Interviewer: How does a small helical binder grip a surface where charged side chains lie among aromatic rings and exposed backbone? That is the problem posed by this site on a Mut7-C RNAse domain-containing protein from Pseudomonadota.

The target sequence is: MKLLCDEMLKGLARWLRTSGYDVAMEPDGRPDRQLVARALAEGRVLLTRDRFLLQIRDAMRVTVLLEGNGVESCAREITRKLDIDWLLNPFTRCSLCNSPLIEAEPSPQWPPDIRKAYRCPCCNKFYWQGGHVERMRQKLECWQTEFR

The starting binder, a 67-residue minibinder with two helices, is: NASSSSSAARARRMRRVAAFFEKQQEELEERLEEMLKNGASPEDIRIILAMLQELLDEEEEVLDDFN

Computed backbone of the complex, before any changes:
Amino acid sequence: MKLLCDEMLKGLARWLRTSGYDVAMEPDGRPDRQLVARALAEGRVLLTRDRFLLQIRDAMRVTVLLEGNGVESCAREITRKLDIDWLLNPFTRCSLCNSPLIEAEPSPQWPPDIRKAYRCPCCNKFYWQGGHVERMRQKLECWQTEFR
Amino acid sequence: NASSSSSAARARRMRRVAAFFEKQQEELEERLEEMLKNGASPEDIRIILAMLQELLDEEEEVLDDFN
Repeated sequence: MKLLCDEMLKGLARWLRTSGYDVAMEPDGRPDRQLVARALAEGRVLLTRDRFLLQIRDAMRVTVLLEGNGVESCAREITRKLDIDWLLNPFTRCSLCNSPLIEAEPSPQWPPDIRKAYRCPCCNKFYWQGGHVERMRQKLECWQTEFR
Repeated sequence: NASSSSSAARARRMRRVAAFFEKQQEELEERLEEMLKNGASPEDIRIILAMLQELLDEEEEVLDDFN
């Protein structure tokens, strides 16, 4: 399942990408018709909080309206509506640019407790085995358990 | 109308906040890359990674508060 979010859902999109989903983003100010057209053309589910978007032709076929007011409430809502698997393929996709991650080359300069790391080939974002990744993984596990 | 204008203002602020963190992260990532090329010690690398971790944790907290 591939997704499309507007910029109002940027936080949710980053978490979905962290879970392994392909989530496209459109810049703020794009016409709603272009969002719907892209979702149809690319086979994506369009996530939005804008109920007026549903008035566009064919929008109801590809759009899930979210009523949540914050990332966690939206995550709960989309889990029920789309059966989101928060543990699909964690940490395999860049949260910033949606590119698949590649394994970083090990270096003797890494602190000894870092044995595995990933890098985005597009933006160079570095993901390493450490506190931040562990905390994000724990949140994904919590969502997987509590929202299903 | 007023709700729609308020929603657009929130989106612009969210975008600016995210861009700020993304730029700070980009600068730290470039610094990390340079330090690795120049043979920085593992202790120096740990310091830069701790700075990245703090930045990422702070960004998450800030962005989770936006709607």

Designer: It has to satisfy polar groups while covering greasy ones. Every structure and binding effect I describe is a computational prediction rather than a measurement.

Interviewer: What is the expected outcome of the binder replacement E59D?

Designer: Binding is likely impaired. In the second helix, E59 forms a salt bridge with the target's R14. Aspartate keeps the charge but may be too short to reach, and the mutant has no reliable placement on the target.

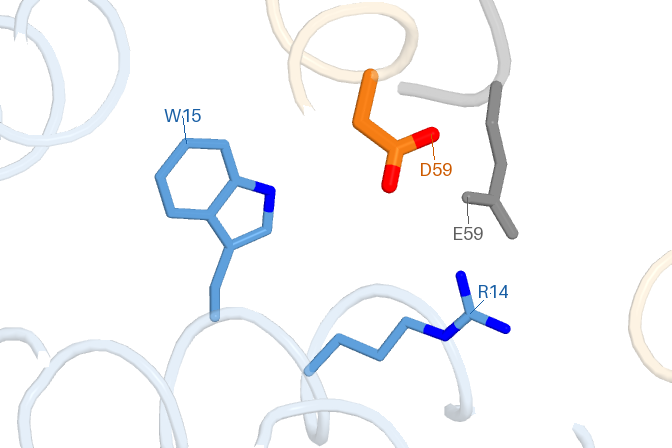
E59D overlaid on the earlier pose near target R14 and W15, with the old side chain gray, the new one orange and target residues blue. The close-ups each come from a single predicted structure, whose polar contacts are dashed; only those that persist from model to model count as bonds in the text.

Interviewer: Is binding gained or reduced with E60F?

Designer: Gained, by prediction. This second-helix glutamate touches target W15 and pairs with K139. Phenylalanine gives up that pairing but rests against R14, W15 and M136, probably covering more nonpolar surface. This mutant becomes the parent sequence, on which further replacements are made.

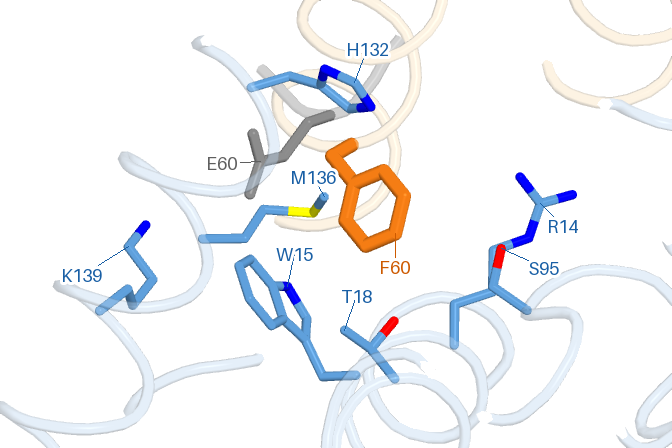
E60F among target R14, W15, M136 and K139.

Interviewer: How does D57P affect recognition of the target?

Designer: Predicted recognition suffers badly. D57 touches target H132 and pairs with R135. Proline removes the charge and probably disrupts the second helix, and no dependable complex emerges.

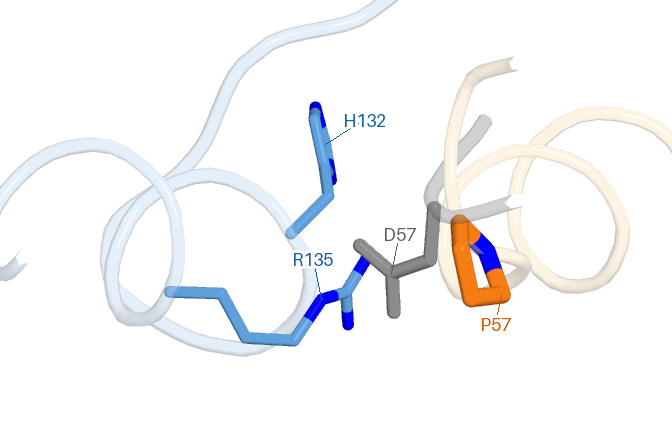
D57P beside target H132 and R135.

Interviewer: Q53M/D64E: good idea or bad idea?

Designer: Expect a steep drop in binding. In the second helix, Q53 hydrogen-bonds to the backbone of target G131 and H132, and D64 to W15. Methionine cannot match those polar contacts, and glutamate may overreach. The mutant's placement is uncertain, and I can't divide the blame.

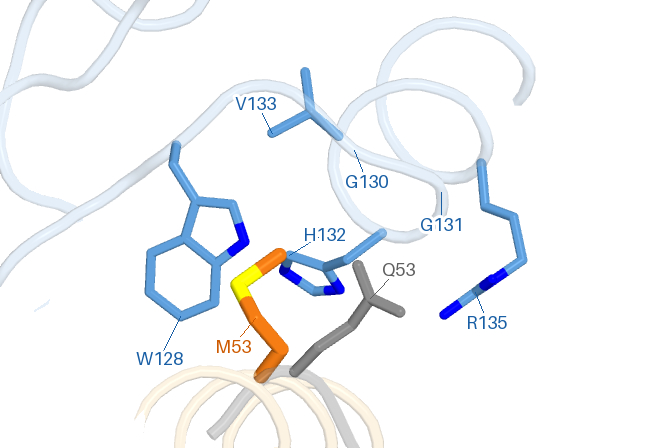
Q53M near target W128, G131 and H132.

Interviewer: What should we expect from A18R?

Designer: Binding is likely weaker than the parent sequence's. A18, in the first helix, sits against target K10. Arginine brings bulk and a like charge, which may explain why the binder shifts, leaving R18 only grazing target C97.

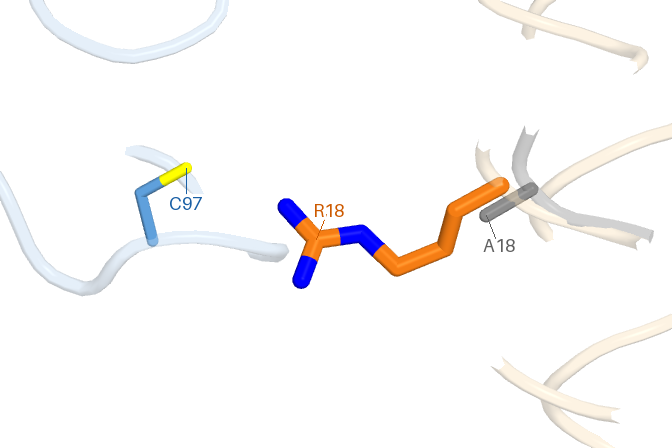
A18R near target C97, with the old binder overlaid on the new pose.

Interviewer: Do we gain or lose with N67T?

Designer: We gain predicted affinity, and the replacement is kept. This terminal residue retains its contacts with target R49, G70 and V71, loses L9, and hydrogen-bonds to the backbone of G11 instead of L12. Compact threonine may fit better, though the contacts offer no clear explanation.

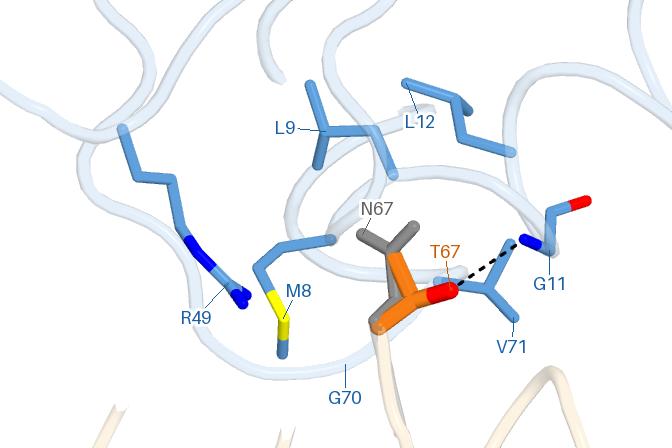
N67T among target G11, L12, R49, G70 and V71.

Interviewer: Can you help me understand the effect of F60M?

Designer: Modelled recognition is much poorer. Phenylalanine spans target R14, W15 and M136, whereas methionine keeps only W15. Since glutamate also does worse here, I infer that the broad ring matters.

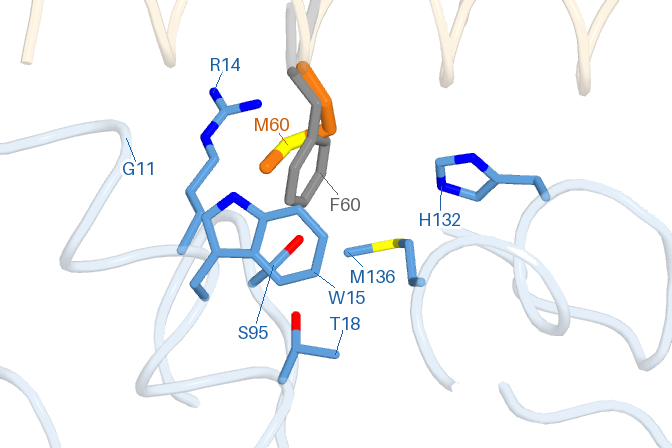
F60M near target R14, W15 and M136.

Interviewer: Is R46M good or bad for binding?

Designer: Very bad, in the prediction. Both side chains touch target P111 from the second helix, but methionine loses the salt bridge to D113. The first helix also loses contacts with target K125 and F126, so the cost may extend beyond one charge pair.

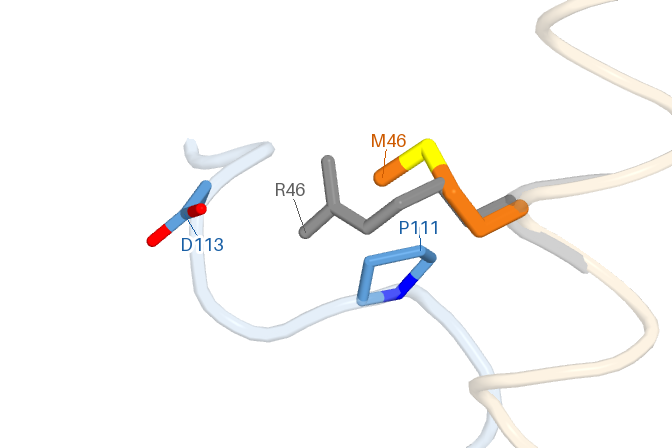
R46M beside target P111 and D113.

Interviewer: How is Q53D expected to compare with the parent sequence?

Designer: It likely binds less well. Aspartate preserves the hydrogen bonds to target G131 and H132 and adds a salt bridge with R135, but no longer reaches W128. Glutamine's length may be worth more than the extra charge pair.

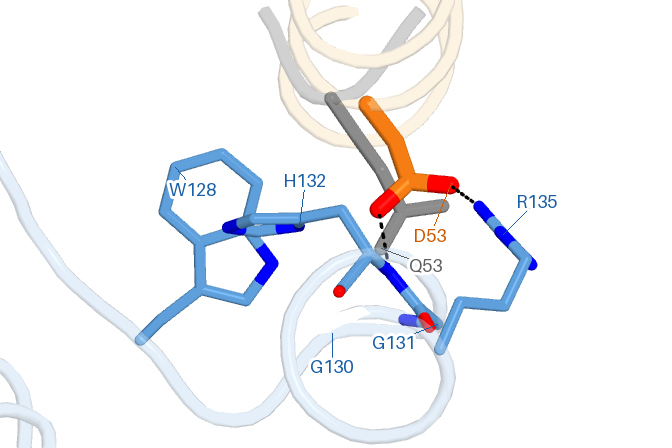
Q53D among target W128, G131, H132 and R135.

Interviewer: Is binding gained or reduced with E59R?

Designer: Sharply reduced, by prediction, with no trustworthy bound arrangement. A positive charge replaces the partner of target R14, presumably repelling it. Together with the aspartate result, this suggests that both charge and reach matter.

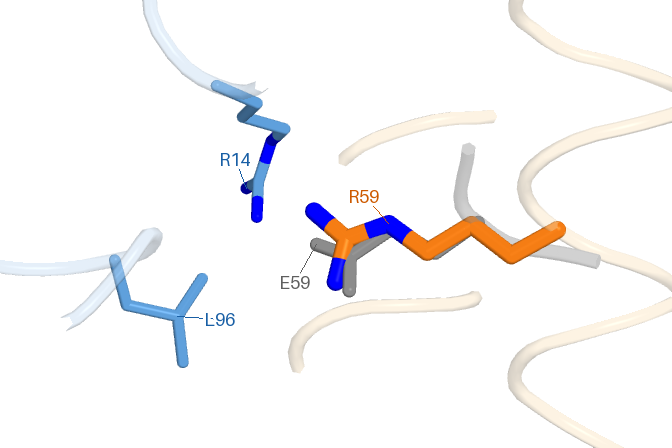
E59R near target R14 and L96.

Interviewer: What does R46G/L49I do to recognition?

Designer: It is predicted to suffer. Glycine loses the pairing with target D113 and hardly meets P111. One helical turn along, isoleucine keeps target P111 and W128 but trades W110 for I114. Either could contribute, and the contacts don't explain why the loss is smaller than with R46M.

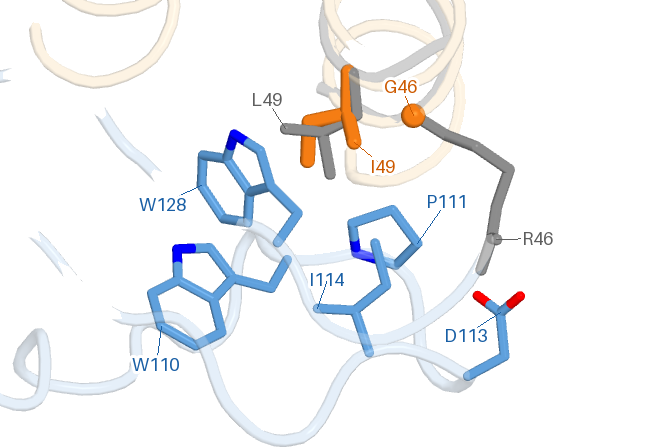
R46G/L49I near target W110, P111, D113, I114 and W128.

Interviewer: And E29S/D64L, good idea or bad?

Designer: Computed binding falls a long way. In the first helix, serine loses E29's salt bridge with target K125 and its hydrogen bond to the F126 backbone. Leucine touches target W15, V71 and W143 but sacrifices D64's hydrogen bond to W15. Lost polar contacts at either position could be responsible.

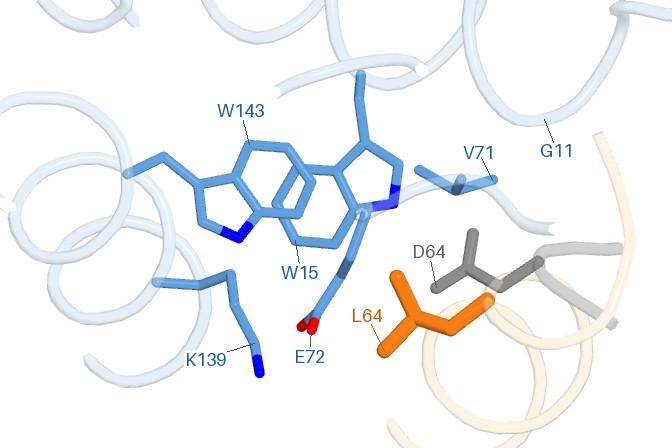
D64L among target W15, V71 and W143.

Interviewer: What outcome is expected for R15K?

Designer: Binding is likely to be severely impaired. This first-helix arginine pairs with target E7, while lysine pairs with D28 instead. Arginine's broader charged tip may suit the spot, but that exchange hardly explains so large a loss.

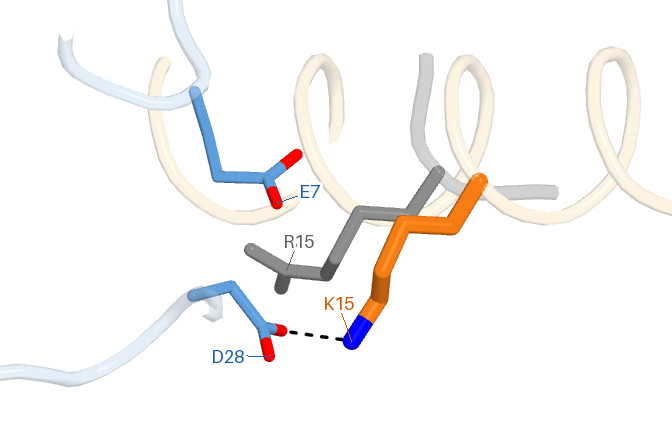
R15K near target E7 and D28.

Interviewer: Does L56P/L63F gain or lose binding?

Designer: It loses heavily in the model, which cannot place the mutant with confidence. L56 only brushes target K125 and H132, while L63 lies against K10 and R14. Proline could break the second helix, or phenylalanine could crowd the interface.

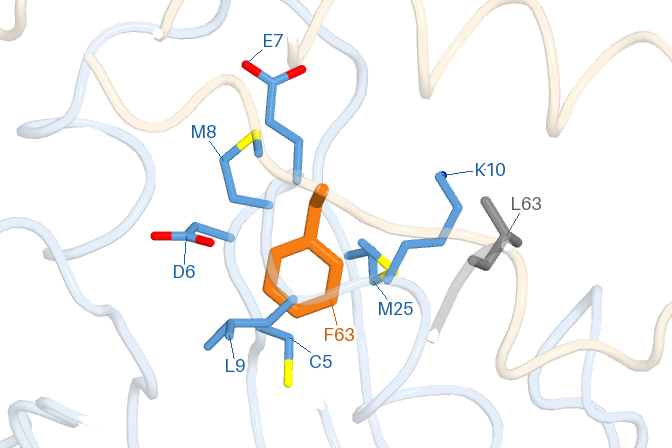
L63F overlaid on the earlier pose near target M8, L9 and K10.

Interviewer: How is recognition affected by A11L/A40G?

Designer: Predicted recognition improves, and both replacements enter the parent sequence. In the first helix, leucine rests against target E7 and M8, which alanine scarcely reaches. Position 40, in the connecting loop, only skims target Q109 either way, while binder L36 gains a backbone hydrogen bond to target S107. Better filling or a more flexible turn could each help.

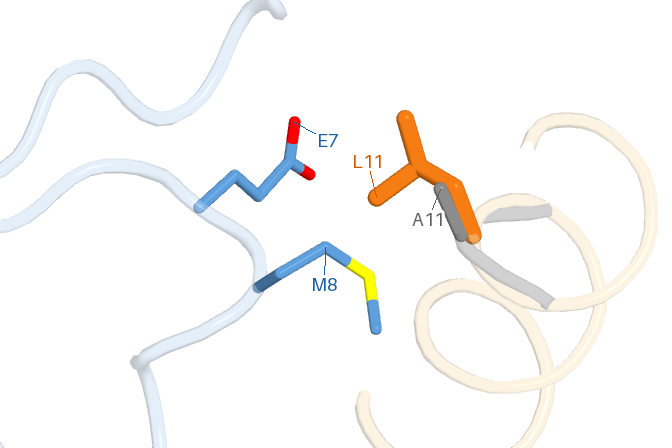
A11L beside target E7 and M8.

Interviewer: Is E29T a good move or a bad one?

Designer: Bad, as modelled binding drops. Threonine touches target N124 but gives up K125 and the hydrogen bond to the F126 backbone. Like serine, it seems too short to do glutamate's job.

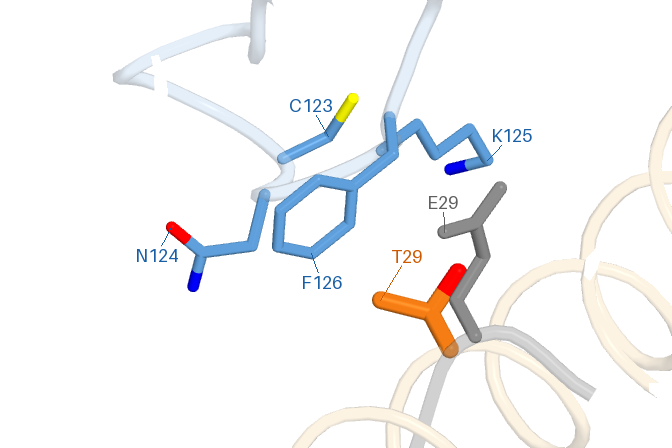
E29T near target N124, K125 and F126.

Interviewer: What is the expected result of I45Y?

Designer: Likely much weaker binding. Early in the second helix, isoleucine meets target Q109 and P111. Tyrosine adds W110 and F126, but binder L36 loses its hold on target S107 and W110. The ring may displace its neighbour.

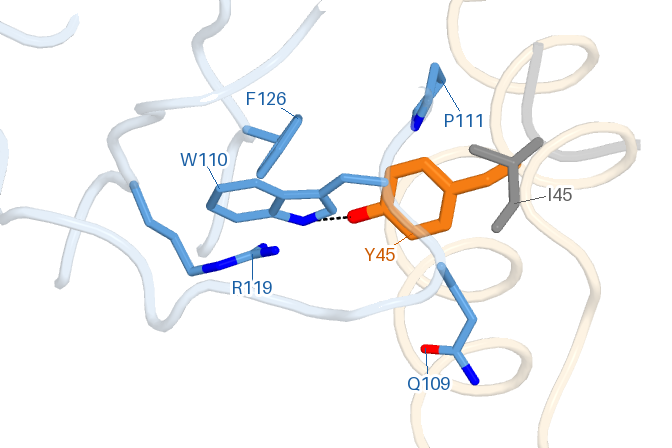
I45Y among target Q109, W110, P111 and F126.

Interviewer: Is binding gained or reduced with L11A/L36I?

Designer: Reduced, by prediction. Alanine largely withdraws from target E7 and M8. Late in the first helix, L36 nestles among target S107, Q109, W110 and F126, whereas isoleucine makes only glancing contact. Both patches loosen, so neither replacement can be singled out.

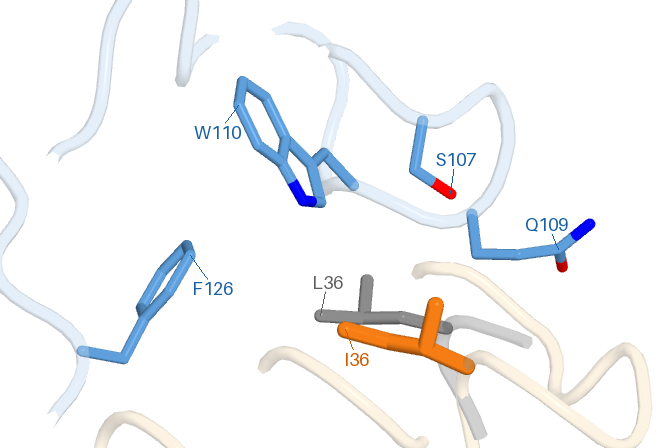
L36I near target S107, Q109, W110 and F126.

Interviewer: What happens to recognition with M14Y?

Designer: It is predicted to suffer greatly. From the first helix, methionine lies across target E7, M8 and K10, while tyrosine keeps only K10. A flexible chain probably follows this surface better than a rigid ring.

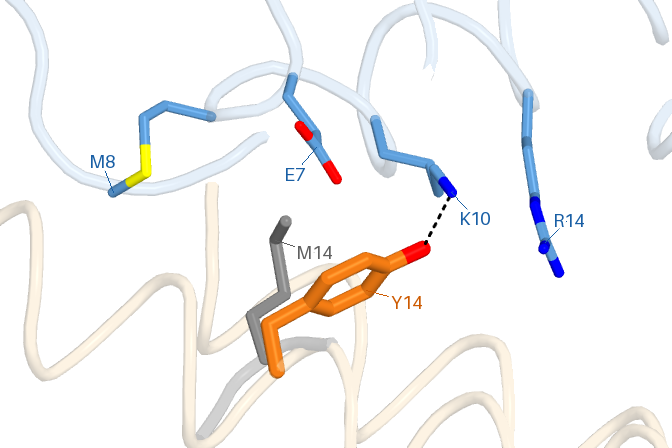
M14Y near target E7, M8 and K10.

Interviewer: Which design comes out best overall?

Designer: The one carrying A11L/A40G/E60F/N67T, which is predicted to bind far better than the starting binder, with a confidently modelled interface.

Its sequence is: NASSSSSAARLRRMRRVAAFFEKQQEELEERLEEMLKNGGSPEDIRIILAMLQELLDEEFEVLDDFT

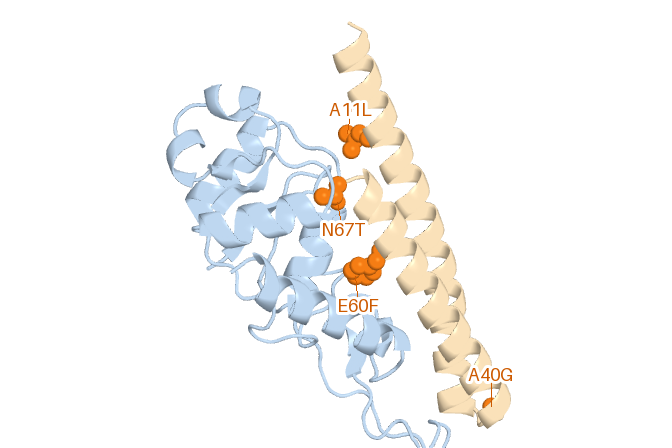
The final complex, with the target pale blue, the binder pale orange and side chains that differ from the start as orange spheres.

Interviewer: So what does this target want from a binder?

Designer: The predictions favor nonpolar side chains of particular shapes: aromatic F60 against target W15 and M136, flexible M14 and probably L11 beside target M8, and L36, I45 and L49 around the target loop holding W110 and P111. Small A18 suits the space by target K10, and threonine suits position 67.

They also favor polar groups with the appropriate reach: binder E59 for target R14, R15 for target E7, and E29 and Q53 for exposed target backbone. Binder D57 and R46 look worth keeping too, although R46's salt bridge is absent from the final model.

They argue against prolines within the second helix, positive charges facing target K10 or R14, tyrosine at binder positions 14 and 45, and shortening the long polar side chains, even when the charge stays the same.